The target is a phage protein from Halomonas, or possibly one domain of it, and the binder is a nanobody, a single antibody domain with three binding loops (CDR1 to CDR3).

Target sequence: MTEKLTIDEAARIAEEAFAPYECKTKEVDDGDLLKVAVDVNGHLVDVNDLHKDIFTDKEVFLSKLELARQRMSDIGADFGEWRTG

Starting nanobody: QVQLQESGGGLVQPGGSLRLSCAASGSTDDFFNMGWYRQTPGNQRELVATIGVFGTTYYADSLKGRFTISRENAENTVYLQMNSLKPEDTAIYYCKYRGWVGDGTLYPYWGQGTQVTVSS

A model of the two together, with the target as the first chain:
Amino acid sequence: MTEKLTIDEAARIAEEAFAPYECKTKEVDDGDLLKVAVDVNGHLVDVNDLHKDIFTDKEVFLSKLELARQRMSDIGADFGEWRTG
Amino acid sequence: QVQLQESGGGLVQPGGSLRLSCAASGSTDDFFNMGWYRQTPGNQRELVATIGVFGTTYYADSLKGRFTISRENAENTVYLQMNSLKPEDTAIYYCKYRGWVGDGTLYPYWGQGTQVTVSS
């Protein structure tokens, strides 16, 4: 693993991933868990299980966020492009 | 841990207006939405409108243009302005809070409901 994210970097990435919807992040368990919630057209949705070994590994973290974006699209979210790489 | 205080319901003639209010207190946090749902006997609660902490609103398609949700940030109070009321708007209107509490878990809280009756 050549790059690890800090929790602050992971939080910023998550907020960008779910634009334009309202999104908030919260650090819990002394930094071992990142909580992410998104308001999709009045439906608040969690992105669960973002433990430290997940959110510090950028490739794994981005894959989790892409899966969450797909699930939110299934309930009506309309996302633009987020990732160019 | 979140208490909702609803007011503003009652009896009104067709074409009239009502303003519902709902104040949230207790262990609220900095990410939530609030809104209004309504229910008639024998049916599921249906969404009327929601508003998020950043002011984003969402309305049920069937209610466009007659109802407006707004919020007073300082007191976590939301309002539903209902204009041009019709008999089919008769229902129990419930306030809902959904947001983080305590440990970062999302919880929904419901008010007790306020009756709105539109009758000639």

The site lies mostly on the target's strands, at Cys23 to Lys26, Lys35 to Ala37, Asp39 and Leu44 to Asp46, with Glu22, Asn41 and Gly42 in adjoining loops. It mixes charged side chains with small hydrophobic surfaces.

Every structure and binding effect described here is computed, and none has been measured. Residues are numbered sequentially along each chain, without an antibody numbering scheme. Each round makes a substitution in the parent, meaning the best nanobody so far.

## Round 1: V101T

The binder's Val101, in CDR3, has no lasting contact with the target. Following V101T, the target is predicted to be bound worse than by the parent. The variant cannot be placed reliably on the target. Threonine resembles valine in shape but is more polar; the contacts do not explain why that should matter here.

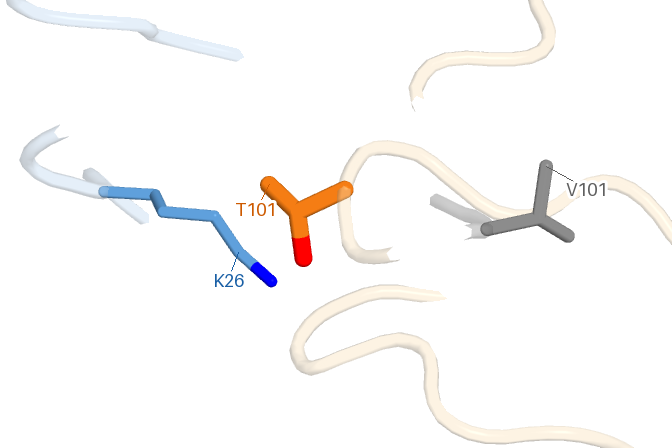
V101T laid onto the parent's pose near target Lys26, with the old side chain gray, the new one orange and the target blue. In every panel, a dashed line is a polar contact in that particular model; only those that persist from model to model count as bonds in the text.

## Round 2: Y58V

Tyr58, in the binder's CDR2, rests against target Asn41. The predicted consequence of Y58V for complex formation is a loss, and no trustworthy binding arrangement emerges. A tyrosine ring offers a broad, flat face to an asparagine amide, which the much shorter valine probably cannot replace. The parent stays.

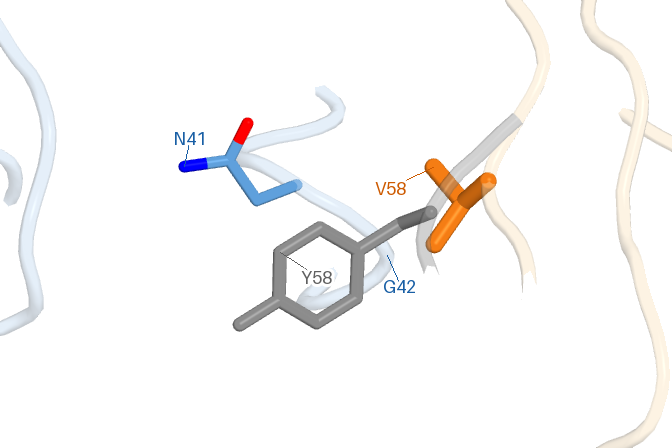
Y58V with target Asn41 and Gly42.

## Round 3: R98G

The binder's Arg98, in CDR3, lies against target Leu44 and hydrogen-bonds to its backbone. Predicted binding improves after R98G. Gly98 only grazes Leu44, but the binder's Trp100 now also reaches target Val36. Removing a long side chain may give the loop room or flexibility to settle against the strands, outweighing the lost hydrogen bond. R98G is carried forward.

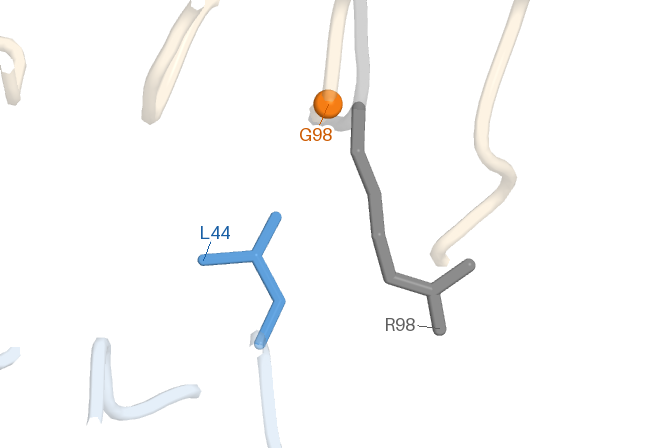
R98G with target Leu44.

## Round 4: D103S

Asp103, also in the binder's CDR3, makes no consistent contact with the target. With D103S, the target is expected to be bound far worse than by the parent, and the complex becomes uncertain. No direct contact accounts for this. The aspartate might support the loop's shape or complement the site's lysines from a distance. It is retained.

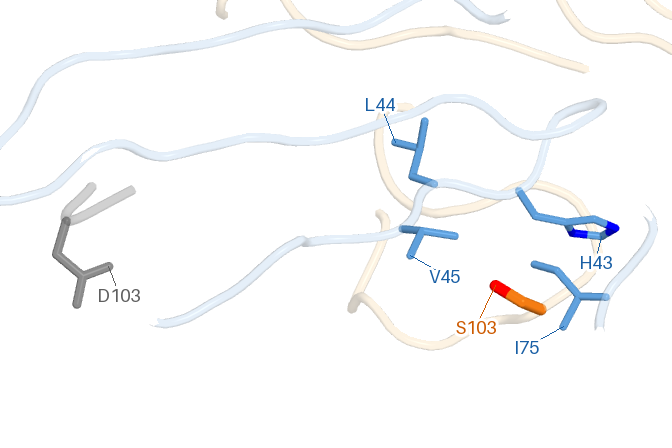
D103S laid onto the parent's pose, with target His43, Leu44, Val45 and Ile75.

## Round 5: L106F

The binder's Leu106, in CDR3, sits against target Leu44 and Asp46. L106F brings a predicted loss in complex formation, leaving no dependable model of the bound state. Phenylalanine is still hydrophobic, so its larger, rigid ring is the likelier problem on this strand surface. The parent keeps leucine.

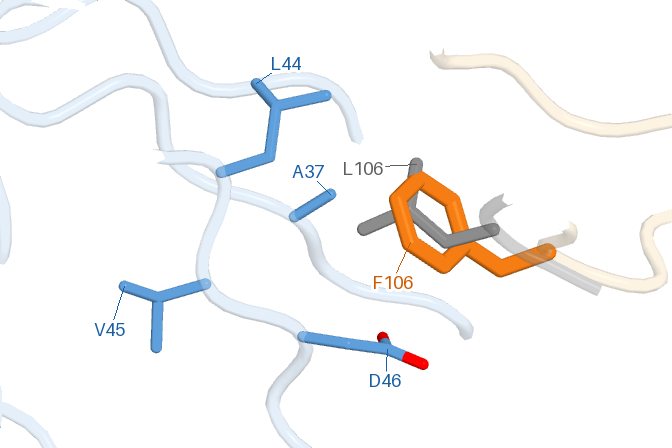
L106F with target Ala37, Leu44, Val45 and Asp46.

## Round 6: T50A

Thr50, in the binder's CDR2, lies against target Gly42. Modelled binding deteriorates sharply after T50A, and the nanobody's position is no longer well defined. Glycine has no side chain, so the binder must supply the bulk for a close fit, and alanine may be too small. Threonine stays.

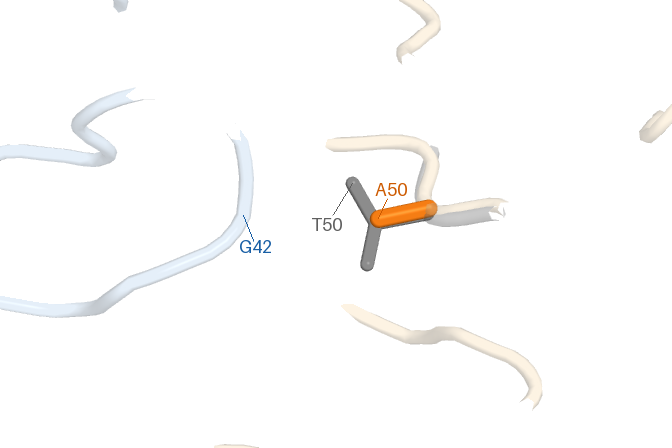
T50A laid onto the parent's pose, with target Gly42.

## Round 7: V101T

V101T returns, now in a parent carrying R98G, where Val101 still has no regular partner on the target. The target is predicted to be bound about as well as by the parent. Thr101 just brushes target Lys26. The contrast with round 1 suggests that a substitution's effect can depend on the rest of its loop. Threonine helps in neither setting and is not kept.

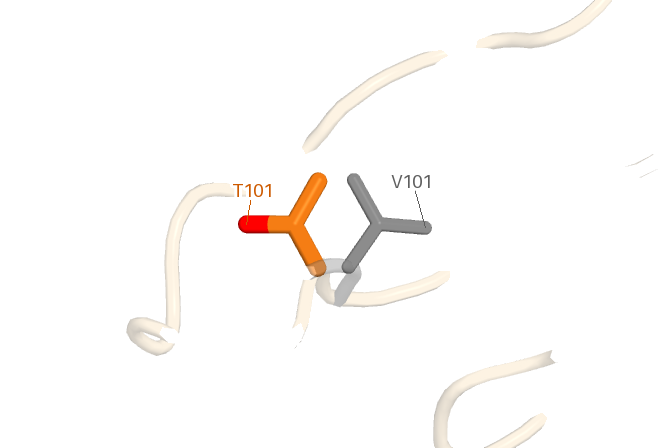
V101T, with no target residue close enough to draw.

## Round 8: P108A

The binder's Pro108, near the end of CDR3, does not engage the target. For P108A, the computed effect on complex formation is a gain. Ala108 does not engage it either, but the binder's Val53, in CDR2, picks up a contact with target Lys24. Proline restricts the backbone, so replacing it may let the nanobody seat itself differently, though that link is indirect. P108A joins R98G in the parent.

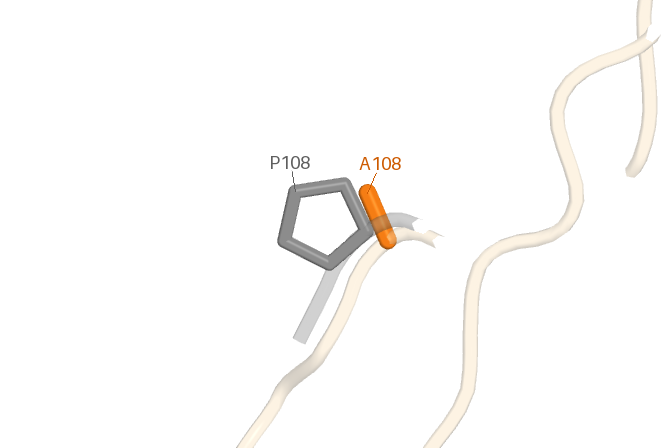
P108A, with no target residue near enough to show.

## Round 9: G99E

Gly99, in the binder's CDR3, makes only glancing contact with target Leu44. After G99E, predicted binding falls steeply, and no convincing complex is found. Glutamate adds bulk and charge near a hydrophobic residue, and it cannot adopt all the backbone angles open to glycine. Any of these could disturb the neighbouring Trp100. The parent is unchanged.

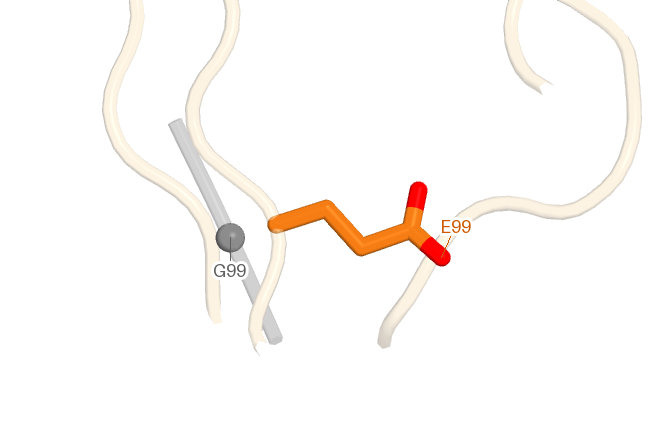
G99E laid onto the parent's pose, with no target residue within drawing range.

## Round 10: F32L

In the current parent, the binder's Phe32, in CDR1, covers target Glu22 to Lys24, Ala37 to Asp39, and Leu44. Phe31 occupied much of this patch in the starting model, so the loop's modelled placement has shifted. Following F32L, the target is predicted to be bound far better than by the parent.

Leu32 touches a smaller area, comprising Lys24, Ala37 and Leu44, and the binder's Val53 loses its contact with Lys24. Leucine probably fits the hydrophobic centre of the patch without crowding the acidic residues at its rim. A wider footprint need not mean a better fit. F32L is carried forward.

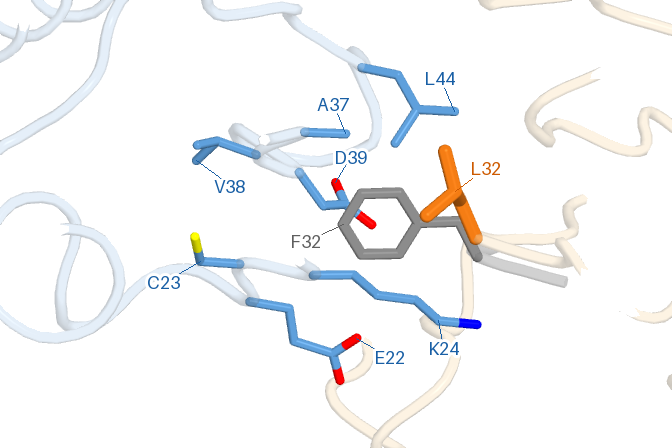
F32L with target Glu22, Cys23, Lys24, Ala37, Val38, Asp39 and Leu44.

## Round 11: G55A

The binder's Gly55, in CDR2, forms a backbone hydrogen bond with target Glu22. G55A makes no appreciable difference to predicted complex formation. Ala55 keeps the bond, which needs no side chain, and the added methyl group appears to be tolerated without contributing. The parent retains glycine.

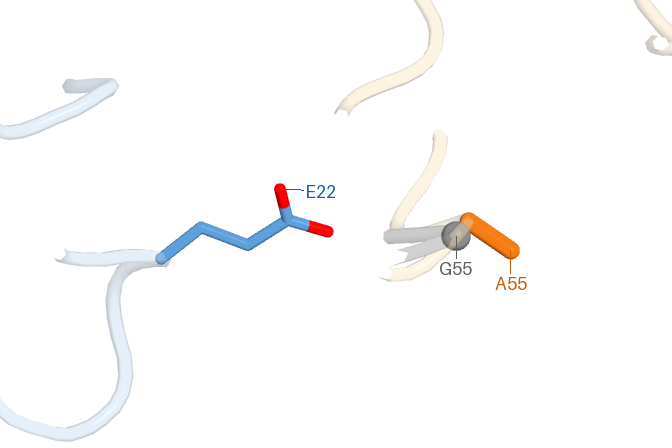
G55A with target Glu22.

## Round 12: L106I

The binder's Leu106 now lies along target Leu44, Val45 and Asp46. Computed binding remains comparable after L106I. Ile106 still meets Leu44 and Asp46, though not Val45. Alongside round 5, this suggests that an aliphatic side chain of leucine's size matters more than its exact branching. Leucine stays.

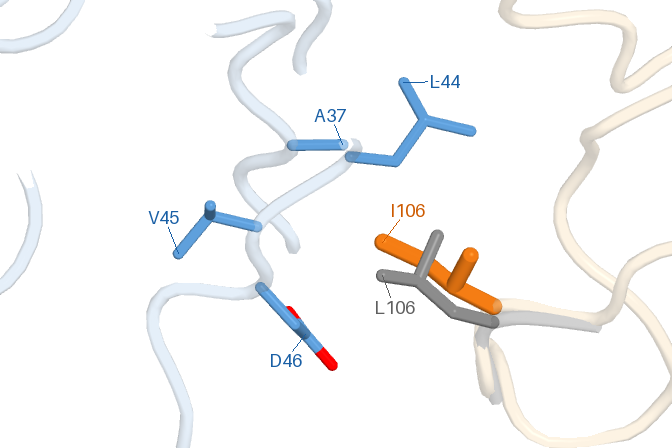
L106I with target Ala37, Leu44, Val45 and Asp46.

## Round 13: T56S

Thr56, in the binder's CDR2, rests against target Glu22 and hydrogen-bonds to it through both backbone and side chain. With T56S, the target is expected to be bound about as well as by the parent. Ser56 preserves all of these interactions, so the hydroxyl is probably the useful part and the methyl dispensable. The substitution is not adopted.

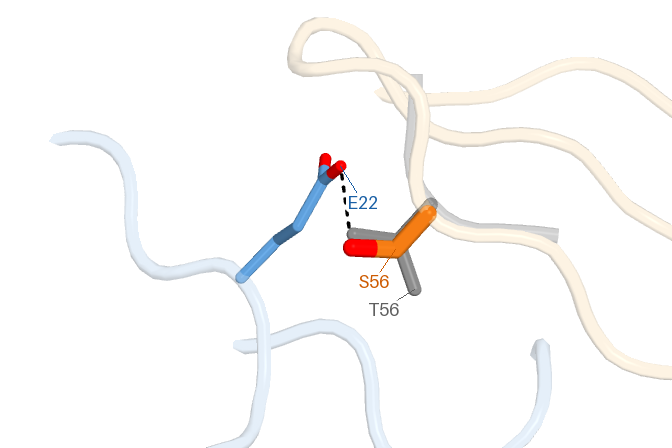
T56S with target Glu22.

## Round 14: L106H

This substitution again replaces the binder's Leu106, which contacts target Leu44 through Asp46. The predicted consequence of L106H is a large loss, with no credible placement on the target. Histidine has a rigid ring, like phenylalanine, and is also polar, which probably suits Leu44 poorly despite the nearby Asp46. The parent stands.

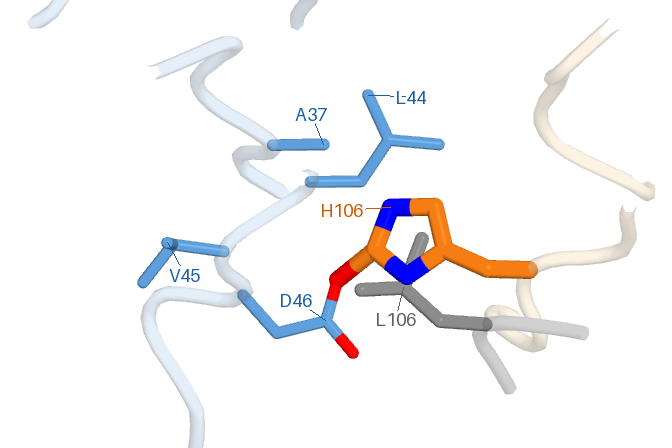
L106H with target Ala37, Leu44, Val45 and Asp46.

## Round 15: Y58L

The binder's Tyr58 still leans on target Asn41. Predicted binding deteriorates greatly after Y58L. Leu58 maintains contact with Asn41, but the binder's Phe31 loses a backbone hydrogen bond to target Lys24. With valine also unfavourable here, simply touching Asn41 seems insufficient. Tyrosine's ring or hydroxyl may help orient the whole nanobody, and it remains in the parent.

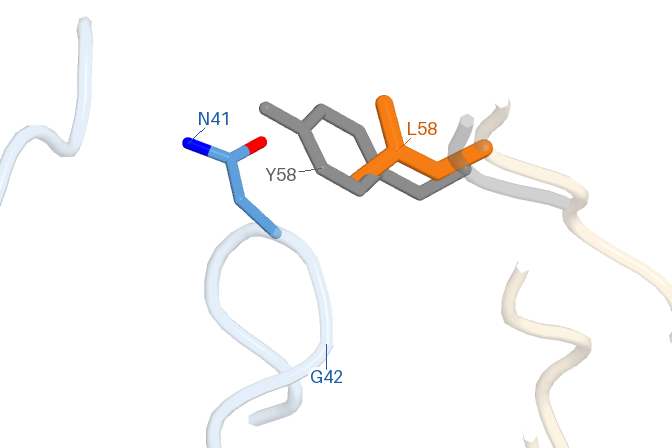
Y58L with target Asn41 and Gly42.

## Round 16: N33T

The binder's Asn33, in CDR1, hydrogen-bonds to target Asp39 and the backbone of Gly42, and touches Leu44. Following N33T, the target is predicted to be bound far worse than by the parent. Thr33 keeps the Asp39 bond and Leu44 contact but loses the bond to Gly42. Nearby, the binder's Phe31 loses its backbone bond to Lys24, and Leu32 parts from Ala37. Asparagine's longer amide can evidently bridge partners that threonine's hydroxyl does not, which may anchor CDR1. Asparagine stays.

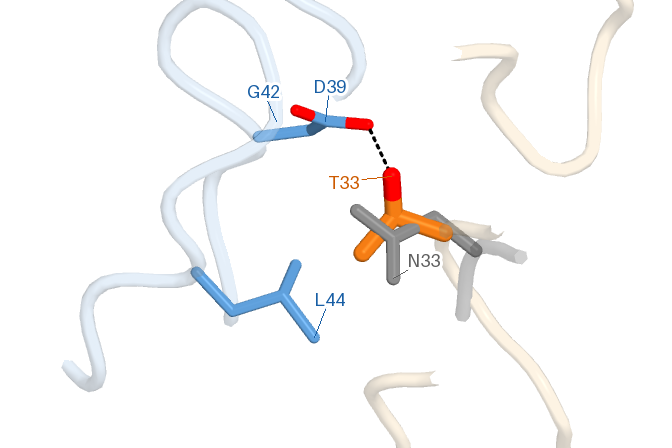
N33T with target Asp39, Gly42 and Leu44.

## The final design

The best design overall carries F32L/R98G/P108A. It is predicted to bind far better than the starting nanobody, and its modelled interface is confident.

Final sequence: QVQLQESGGGLVQPGGSLRLSCAASGSTDDFLNMGWYRQTPGNQRELVATIGVFGTTYYADSLKGRFTISRENAENTVYLQMNSLKPEDTAIYYCKYGGWVGDGTLYAYWGQGTQVTVSS

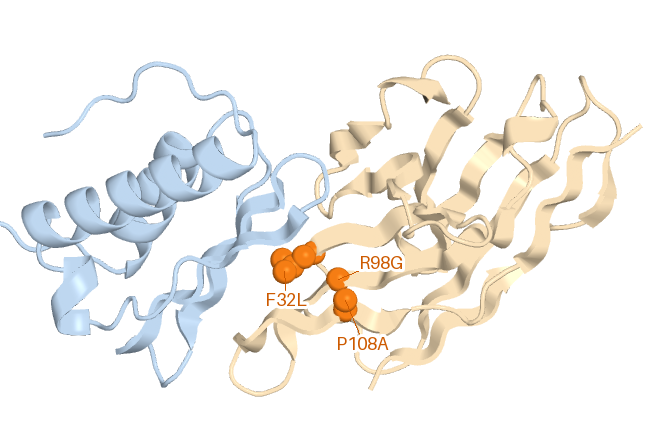
The final complex, with the target pale blue, the binder pale orange and the side chains that differ from the start as orange spheres.

## What this target wants from a binder

The predictions favor a compact hydrophobic side chain at binder position 32, where leucine meets target Lys24, Ala37 and Leu44. Beside it, they favor asparagine at 33 to bridge Asp39 and Gly42. In the final model, the binder's Asp30 also forms a salt bridge with Lys26, and the Phe31 backbone bonds to Lys24.

In CDR2, the backbone of residues 53 to 56 holds target Glu22, helped by a hydroxyl at 56 from either threonine or serine. The predictions prefer threonine at 50 against Gly42 and tyrosine at 58 against Asn41.

In CDR3, Trp100 spreads across target Lys24 to Lys26 and Lys35 to Ala37, and the Gly104 backbone bonds to Lys35, although neither was varied. The predictions favor glycine at 98 and 99, aspartate at 103, leucine or isoleucine at 106, and alanine over proline at 108.

They argue against rings at 106, glutamate at 99, aliphatic replacements for Tyr58, and smaller side chains at 33 or 50. They also warn against assuming that a residue away from the target is free to change, since positions 103 and 108 both affect predicted binding without a lasting contact.